This tutorial follows a small designed binder of 82 residues against the U2A'/phosphoprotein 32 family A C-terminal domain-containing protein from Opisthokonta, whose sequence here may be a single domain.

Target sequence: MLESLEGIEENPKLRVLDISNNKVSSLKGLGGLKELEEVWASYNLIADFGDVEKELKDKENLNTVYFEGNPLQLRGPALYRNKVRLALPQVKQIDATFVRV

Starting binder, the first reference: QLPLARIRIRFDGFEIVIVLPNGLFDGGVIRIVREFRRALREAARREPDPAARRRRFRRARQEFREDLQSHSRAARRARRLR

Structure prediction before any mutation:
């Protein structure tokens, strides 16, 4: 299973990254992917909203994220969606549910 | 070190990368990727208006996402029940 995103930055035209069902705990390595639109990271080991914000907030084209099944969601399901919205105000869909205005 | 499958889809100047455990890489995934590639080529060929073509690409990508996630969920369930 994938544990690190090293090397992924070699794809500057990357618009969709699907790493669902792996063992990723850090989003380090996405910093140079300026065209990124979707990150599908369901069922990984991502636990830190600070990491999410640090690596993804500057992705101006990012509109869709999946973090369902990560410690982010499992440790605090009631606040999970709001915390993702605060970290990533540009996204329009979190998991299978669109963000309501 | 567990083996991984990496699928790269390059089309019209953009790229999609999928990284999944080999245990989830099967004939269903191959079919879903093939259908997605076909949908992209059909949209590019049949839709001359750039804005409408981009909407078709986004719809095809959404359907691909839903199909792949549904397939992956079913494959995970089958492994737990074996």
């Amino acid at each position: 299973m994938l544990e690190s995103l090293e090397g992924i930055e070699e794809n500057p035209k990357l618009r969709v990254l699907d790493i669902s069902n792996n063992k990723v705990s850090s989003l380090k390595g996405l910093g140079g992917l300026k065209e990124l639109e979707e990150v599908w990271a369901s069922y990984n080991l991502i636990a830190d909203f600070g990491d999410v914000e640090k690596e993804l907030k500057d992705k101006e084209n990012l509109n869709t994220v999946y973090f369902e099944g990560n410690p982010l969601q499992l440790r605090g399901p009631a606040l999970y969606r709001n915390k993702v919205r605060l970290a990533l105000p540009q996204v329009k869909q979190i998991d299978a549910t669109f963000v309501r205005v | 070190q567990l083996p991984l499958a990496r699928i790269r889809i390059r089309f019209d100047g953009f790229e999609i990368v999928i990284v999944l455990p080999n245990g989830l890489f099967d004939g269903g995934v191959i079919r879903i990727v093939r259908e997605f590639r076909r949908a992209l080529r059909e949209a590019a060929r049949r839709e001359p208006d750039p804005a409408a073509r981009r909407r078709r690409f986004r719809r095809a990508r959404q359907e691909f996402r839903e199909d792949l996630q549904s397939h992956s969920r079913a494959a995970r369930r089958a492994r737990r029940l074996r």

Every structure and every change in binding described here came from a structure prediction model's own judgement of each variant, and nothing was measured in a laboratory.

When you put proline in place of the binder's Glu15, predicted affinity for the target fell sharply, so the reference stayed as it was. Glu15 sat on the binder's second strand, packed against the target's Asn11 and Leu14, and its backbone was hydrogen-bonded to the backbone of target Arg15. The mutant's placement was too uncertain to read new contacts. Proline has no backbone NH to offer and fits poorly in a strand, which probably disturbed this edge.

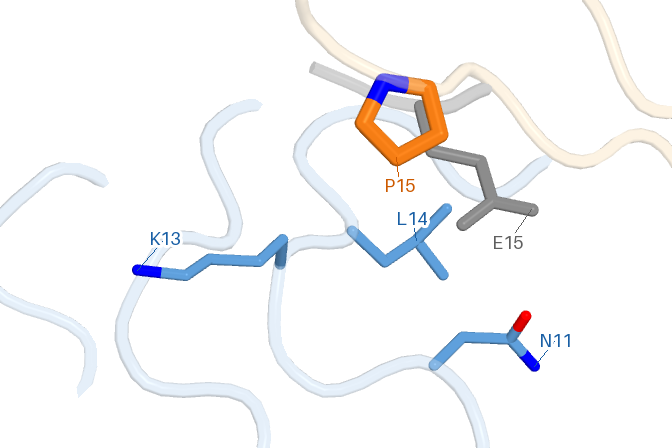
Proline in place of binder Glu15, with the old side chain in gray, the new one in orange and target residues Asn11, Lys13 and Leu14 in blue. Each close-up shows one of several predicted models, with close polar atoms joined by dashes; the text follows the consensus of the predictions, so the two can differ.

With histidine in place of the binder's Arg65, predicted binding fell, and the mutation was not kept. Arg65, on the second helix, formed a salt bridge with the target's Glu38 and lay against its Trp40 and Tyr66. No reliable position emerged for the new side chain. Histidine is shorter and carries less positive charge, so a weaker pairing with Glu38 is a reasonable inference.

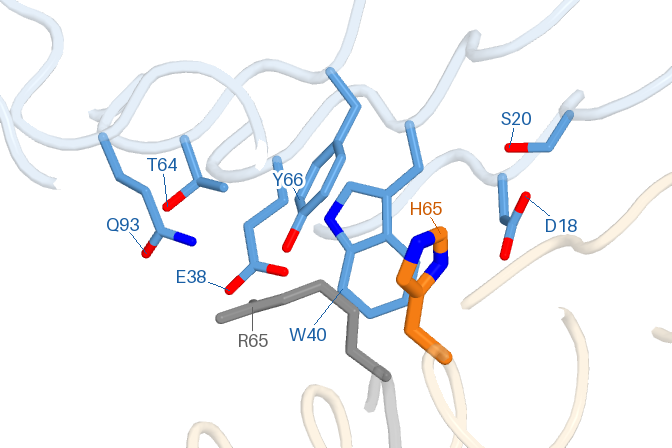
Histidine in place of binder Arg65, shown with target residues including Glu38, Trp40 and Tyr66.

Next, proline in place of the binder's Arg8 was combined with histidine in place of Arg65. Computed against the same reference, the pair was strongly negative for binding, and the reference stood. Arg8, on the first strand, made only slight contact with the target's Asn11, while Arg65 held the contacts just described. The mutant's pose could not be trusted. Histidine alone had cost less, so proline in a strand probably added harm, though proline was not tested by itself.

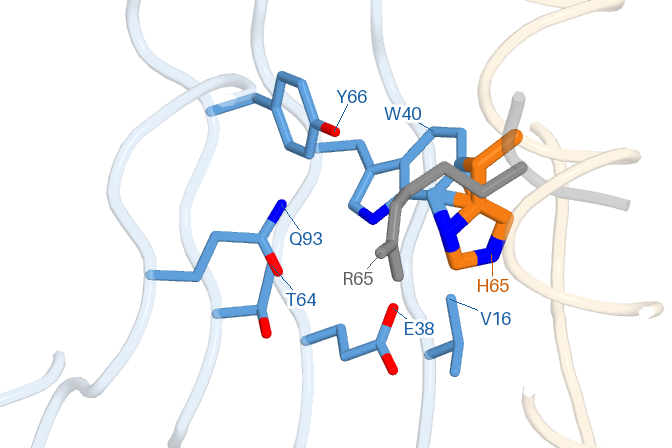
Histidine in place of binder Arg65 in the double mutant, shown with target residues including Val16, Glu38, Trp40 and Tyr66.

The predicted consequence of lysine in place of the binder's Leu2 was essentially preserved binding, with no gain to justify carrying it forward. Leu2 lay in the loop before the first strand and only grazed the target's Met1. The lysine settled into no lasting contact with the target. A side chain that contributed so little could probably be exchanged at little cost, even for a charged one.

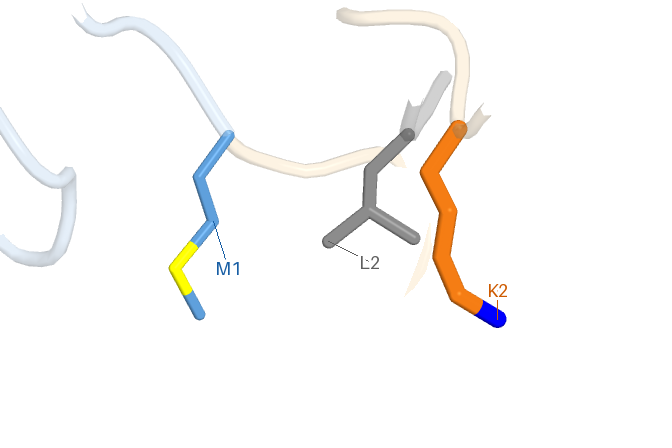
Lysine in place of binder Leu2, shown near target residue Met1.

So, the mutant with alanine in place of the binder's Ser72 versus the reference: it was predicted to bind tighter, and it became the new reference. Position 72 is on the second helix, and both the serine and the alanine touched the target's Asn21 only lightly. Elsewhere, binder Glu15 gained a hydrogen bond to target Asn11. The local contacts do not explain the gain; alanine's preference for helices may have helped by steadying the binder itself.

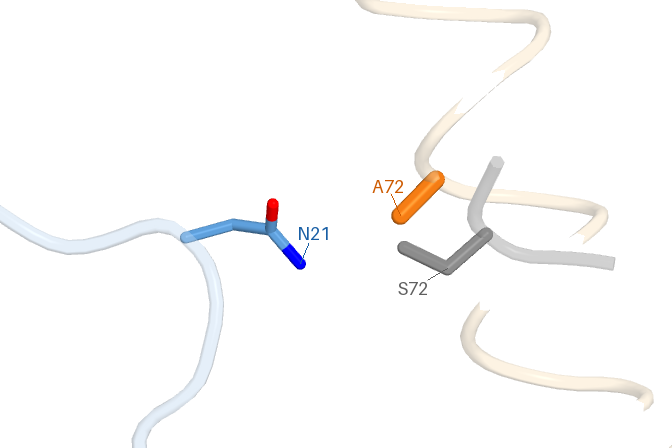
Alanine in place of binder Ser72, shown with target residue Asn21.

When you put isoleucine in place of the binder's Val19, predicted affinity for the target held about level, and the reference was left unchanged. Val19, on the second strand, packed on the target's Leu2 and Ile8, while its backbone hydrogen-bonded to Asp18 and Asn22. Isoleucine kept all of that and also reached target Ile19. The two side chains are both greasy and branched, so similar behavior is unsurprising.

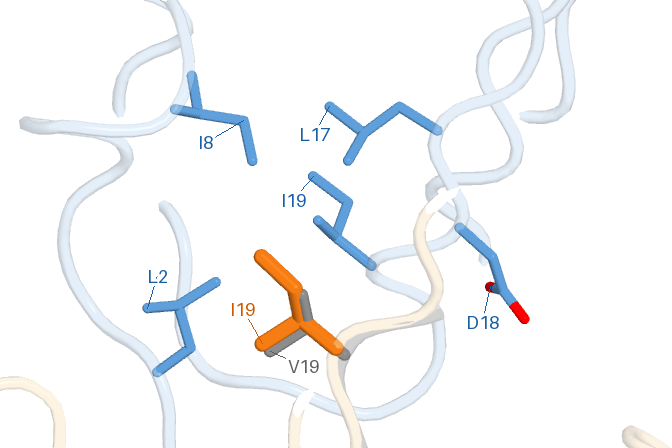
Isoleucine in place of binder Val19, shown with target residues Leu2, Ile8, Leu17, Asp18 and Ile19.

With serine in place of the binder's Glu15, predicted binding fell steeply, and the mutation was dropped. In the reference, Glu15 packed on the target's Asn11 and Leu14 and hydrogen-bonded to Asn11, although it also sat near the like-charged Glu9. Serine still made backbone hydrogen bonds, to target Lys13 and Arg15, but the packing was gone. Binder Gln69 gained a hydrogen bond to target Asn21, evidently too little to compensate. Serine is probably too small to cover this patch.

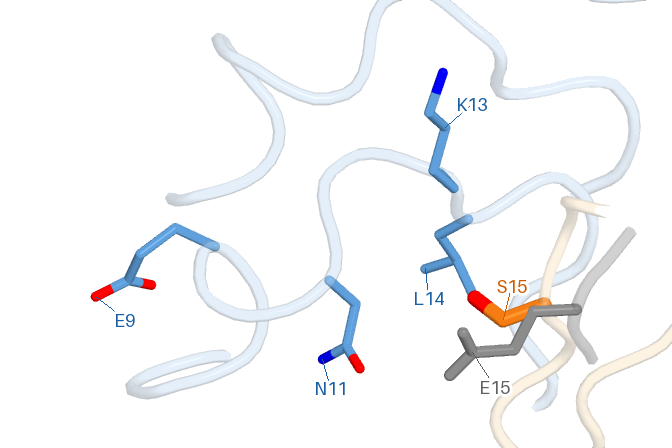
Serine in place of binder Glu15, shown with target residues Glu9, Asn11, Lys13 and Leu14.

Histidine in place of the binder's Arg65 then came up again, now in the alanine-72 background. Computed against this reference, it was roughly flat for binding, and it was not adopted. Here Arg65 packed on the target's Trp40 and Tyr66 without the earlier salt bridge to Glu38, and histidine kept both aromatic neighbors. With no salt bridge to lose, a flat aromatic ring may have served about as well.

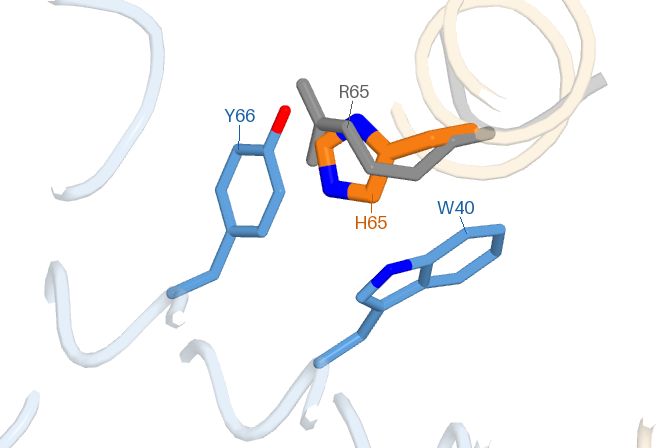
Histidine in place of binder Arg65 in the later background, shown with target residues Trp40 and Tyr66.

Two mutations came together next: valine in place of the binder's Ala5 and proline in place of its Leu24. The predicted consequence was much weaker binding, so the reference carried on. Ala5, on the first strand, had no steady target contact, and Leu24, in a loop, brushed the target's Asn21. The mutant gave no dependable pose. Such thin contacts do not explain so large a loss, and the two mutations cannot be separated.

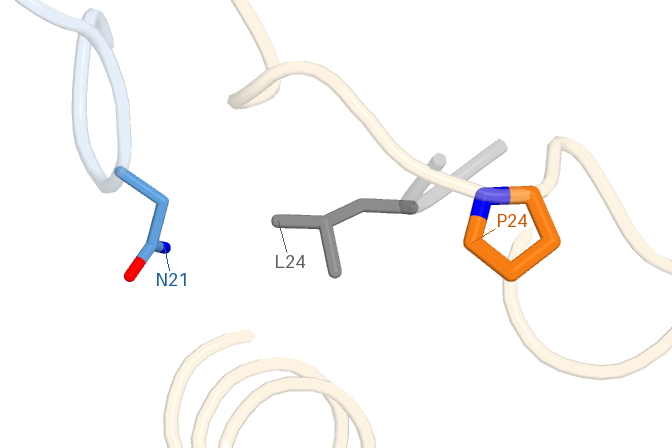
Proline in place of binder Leu24, laid onto the earlier design's pose, with target residue Asn21.

Another double mutant carried tryptophan in place of the binder's Glu15 and asparagine in place of its Val19. So, this variant versus the reference: it was predicted to bind far weaker, and it was set aside. Glu15 covered target Asn11 and Leu14, and Val19 covered Leu2 and Ile8. The new arrangement could not be read with confidence. Tryptophan may be too bulky for its site and asparagine too polar for a greasy one, but either could have done the damage.

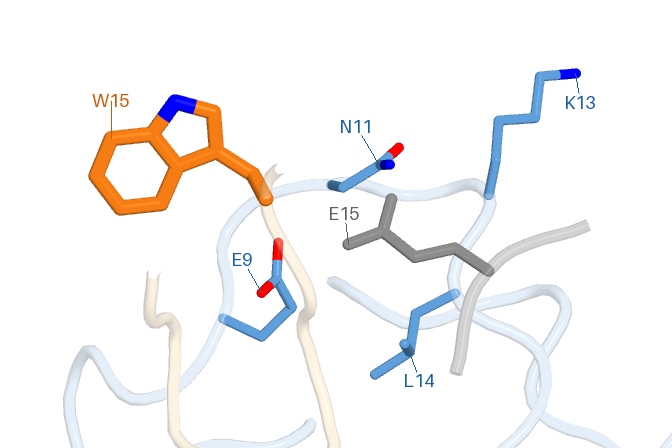
Tryptophan in place of binder Glu15, laid onto the earlier design's pose, with target residues Glu9, Asn11, Lys13 and Leu14.

When you put phenylalanine in place of the binder's Arg76, predicted affinity for the target dropped heavily, and the reference held. Arg76, on the second helix, made a hydrogen bond to the target's Asn21. Phenylalanine still packed against Asn21 but could not form a side-chain hydrogen bond. Farther off, binder Arg8 gained a hydrogen bond to target Asn11 while Glu15 lost its own. The missing polar contact at Asn21 probably mattered.

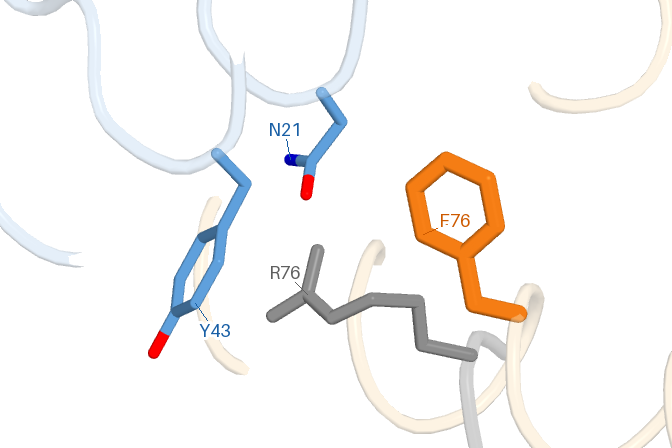
Phenylalanine in place of binder Arg76, shown with target residues Asn21 and Tyr43.

The next mutant had isoleucine in place of the binder's Leu4 and isoleucine in place of its Leu68. With both in place, predicted binding fell severely, and neither was kept. Leu4, on the first strand, packed on the target's Met1 and Leu2; Leu68, on the second helix, had only light contact with Asp18 and Trp40. No trustworthy pose resulted. Since leucine and isoleucine are equally greasy, the contacts give no clear reason, nor do they show which mutation was responsible.

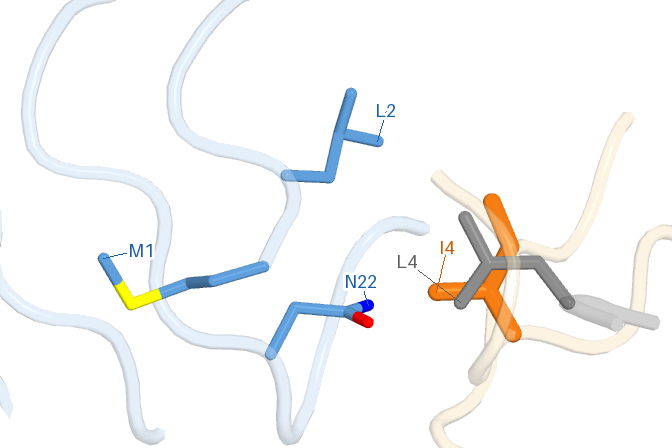
Isoleucine in place of binder Leu4, shown with target residues Met1, Leu2 and Asn22.

Computed against the reference, tyrosine in place of the binder's Arg76 was strongly negative for binding, so arginine remained. The arginine's hydrogen bond to target Asn21 was again at stake, and this time the mutant's contacts could not be established. Tyrosine has a polar hydroxyl but no positive charge, and its ring is rigid. Polarity alone, it seems, did not replace a long, flexible arginine.

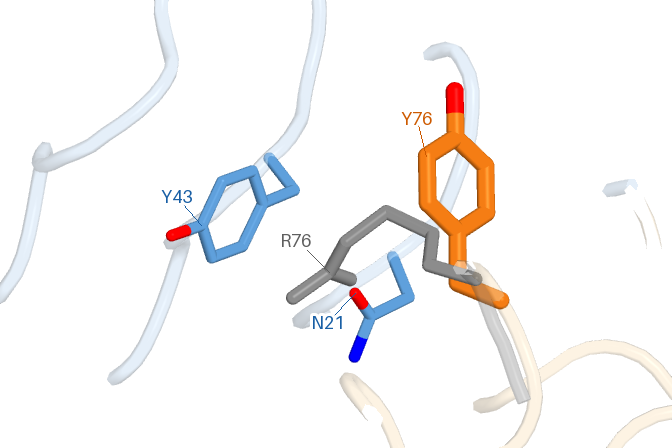
Tyrosine in place of binder Arg76, laid onto the earlier design's pose, with target residues Asn21 and Tyr43.

Leucine in place of the binder's Val17 was then paired with tyrosine in place of its Phe64. The predicted consequence was greatly weakened binding, and the pair was rejected. Leucine kept Val17's packing on target Leu14 and Leu17 and its backbone hydrogen bonds with Val16 and Asp18. Tyrosine kept Phe64's packing on target Trp40 and added a hydrogen bond to Asp18. Binder Glu15 lost its bond to Asn11 as Arg8 gained one. These contacts do not account for the size of the loss.

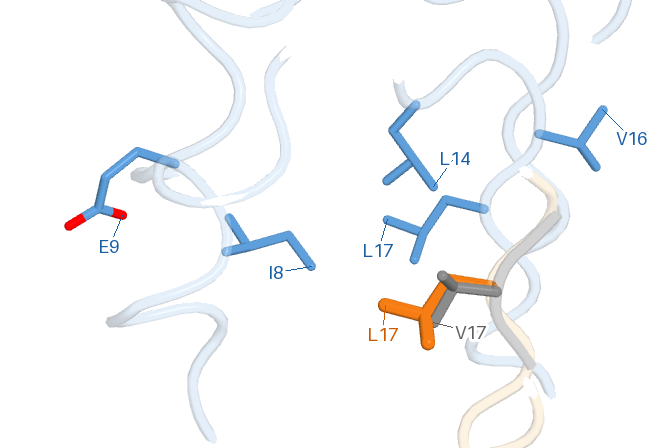
Leucine in place of binder Val17, shown with target residues Ile8, Glu9, Leu14, Val16 and Leu17.

So, the mutant with glycine in place of the binder's Arg61 versus the reference: it was predicted to bind far weaker, and the arginine stayed. From the second helix, Arg61 packed on the target's Val16 and formed salt bridges with Glu37 and Glu38. The glycine mutant had no pose firm enough to interpret. Glycine has no side chain with which to answer those two acids, which probably explains much of the loss.

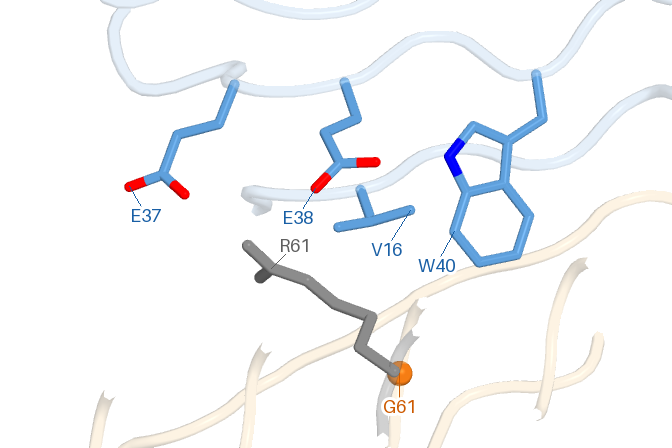
Glycine in place of binder Arg61, laid onto the earlier design's pose, with target residues Val16, Glu37, Glu38 and Trp40.

When you put glutamate in place of both Arg61 and Arg65 in the binder, predicted affinity for the target collapsed, and the reference was retained. Arg61 was paired with target Glu37 and Glu38, while Arg65 lay on Trp40 and Tyr66. The mutant's placement was unreliable. Reversing the charge beside two target acids would be expected to cause repulsion, though the share of each mutation is unknown.

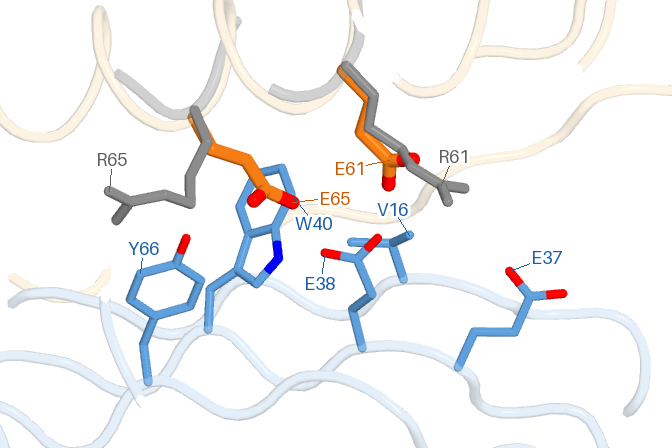
Glutamate in place of binder Arg61 and Arg65, laid onto the earlier design's pose, with target residues Val16, Glu37, Glu38, Trp40 and Tyr66.

With lysine in place of the binder's Arg10, predicted binding fell, and the mutation went no further. Position 10 is on the first strand, and neither the arginine nor the lysine held a steady contact with the target. The contacts therefore offer no explanation, even though the positive charge was preserved.

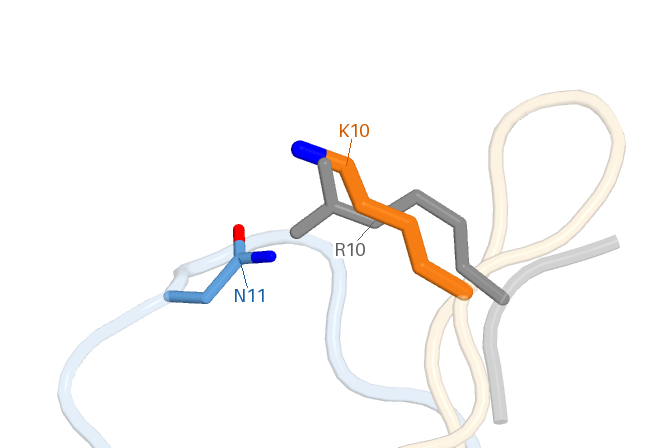
Lysine in place of binder Arg10, shown near target residue Asn11.

Computed against the reference, valine in place of the binder's Leu4 was positive for binding, and it became part of the new reference. Valine kept the leucine's packing on target Met1 and Leu2. Nearby, binder Leu2 gained backbone hydrogen bonding with Met1, and binder Val17 now packed on target Glu9. A smaller greasy side chain may have let the strand settle more closely.

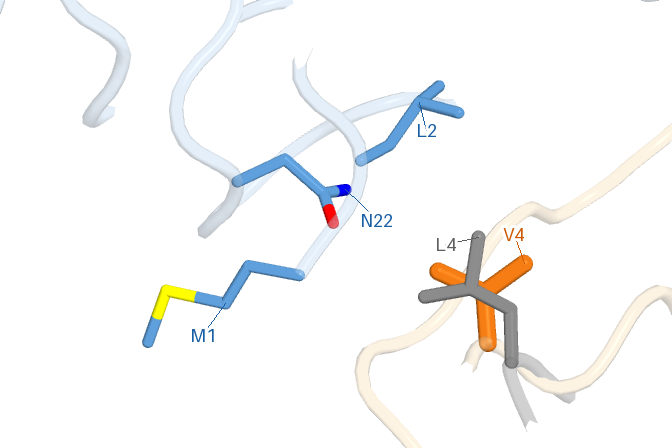
Valine in place of binder Leu4, shown with target residues Met1, Leu2 and Asn22.

Glycine in place of the binder's Leu2 was next combined with isoleucine in place of its Glu15. The predicted consequence was strengthened binding, and both mutations were carried into the reference. Glycine gave up Leu2's packing on target Met1 but kept the backbone hydrogen bonding. Isoleucine kept Glu15's packing on Asn11 and Leu14 and its backbone bonds with Lys13 and Arg15, while removing a negative charge near target Glu9. That relief may have helped, but the pair was never split.

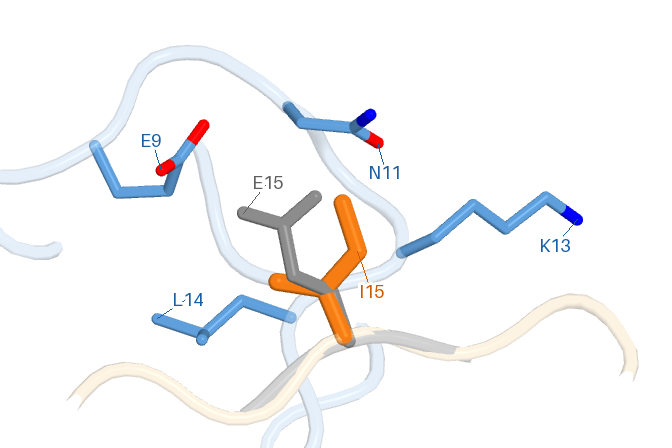
Isoleucine in place of binder Glu15, shown with target residues Glu9, Asn11, Lys13 and Leu14.

The best design overall was this last reference, with glycine at 2, valine at 4, isoleucine at 15 and alanine at 72. It was predicted to bind far better than the starting binder.

Final binder: QGPVARIRIRFDGFIIVIVLPNGLFDGGVIRIVREFRRALREAARREPDPAARRRRFRRARQEFREDLQSHARAARRARRLR

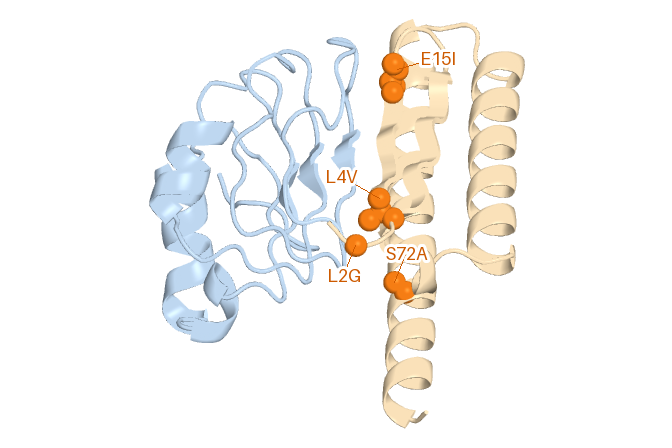
The whole final complex, with the target in pale blue, the binder in pale orange and the side chains that differ from the start as orange spheres.

What, then, does this target want from a binder? The predictions favor a second strand that pairs its backbone with the target at positions 15, 17 and 19 and presents greasy side chains. At 15, isoleucine looks suitable, while proline and serine are best avoided; tryptophan failed only in company. At 19, valine and isoleucine seem interchangeable. At 4, valine is favored, and the doubt over isoleucine remains because it was tested alongside another change.

The second helix should bring positive charge to the target's Glu37 and Glu38. Arginine at 61 appears important, and glutamate at 61 and 65 together is a poor choice. Position 65 lies against Trp40 and Tyr66, where arginine is the safer option and histidine depends on the background. At 76, keep the arginine that meets Asn21, since neither aromatic replacement was tolerated. Alanine suits 72, and position 2 looks forgiving. Arginine at 10 is also worth keeping, although the contacts do not say why.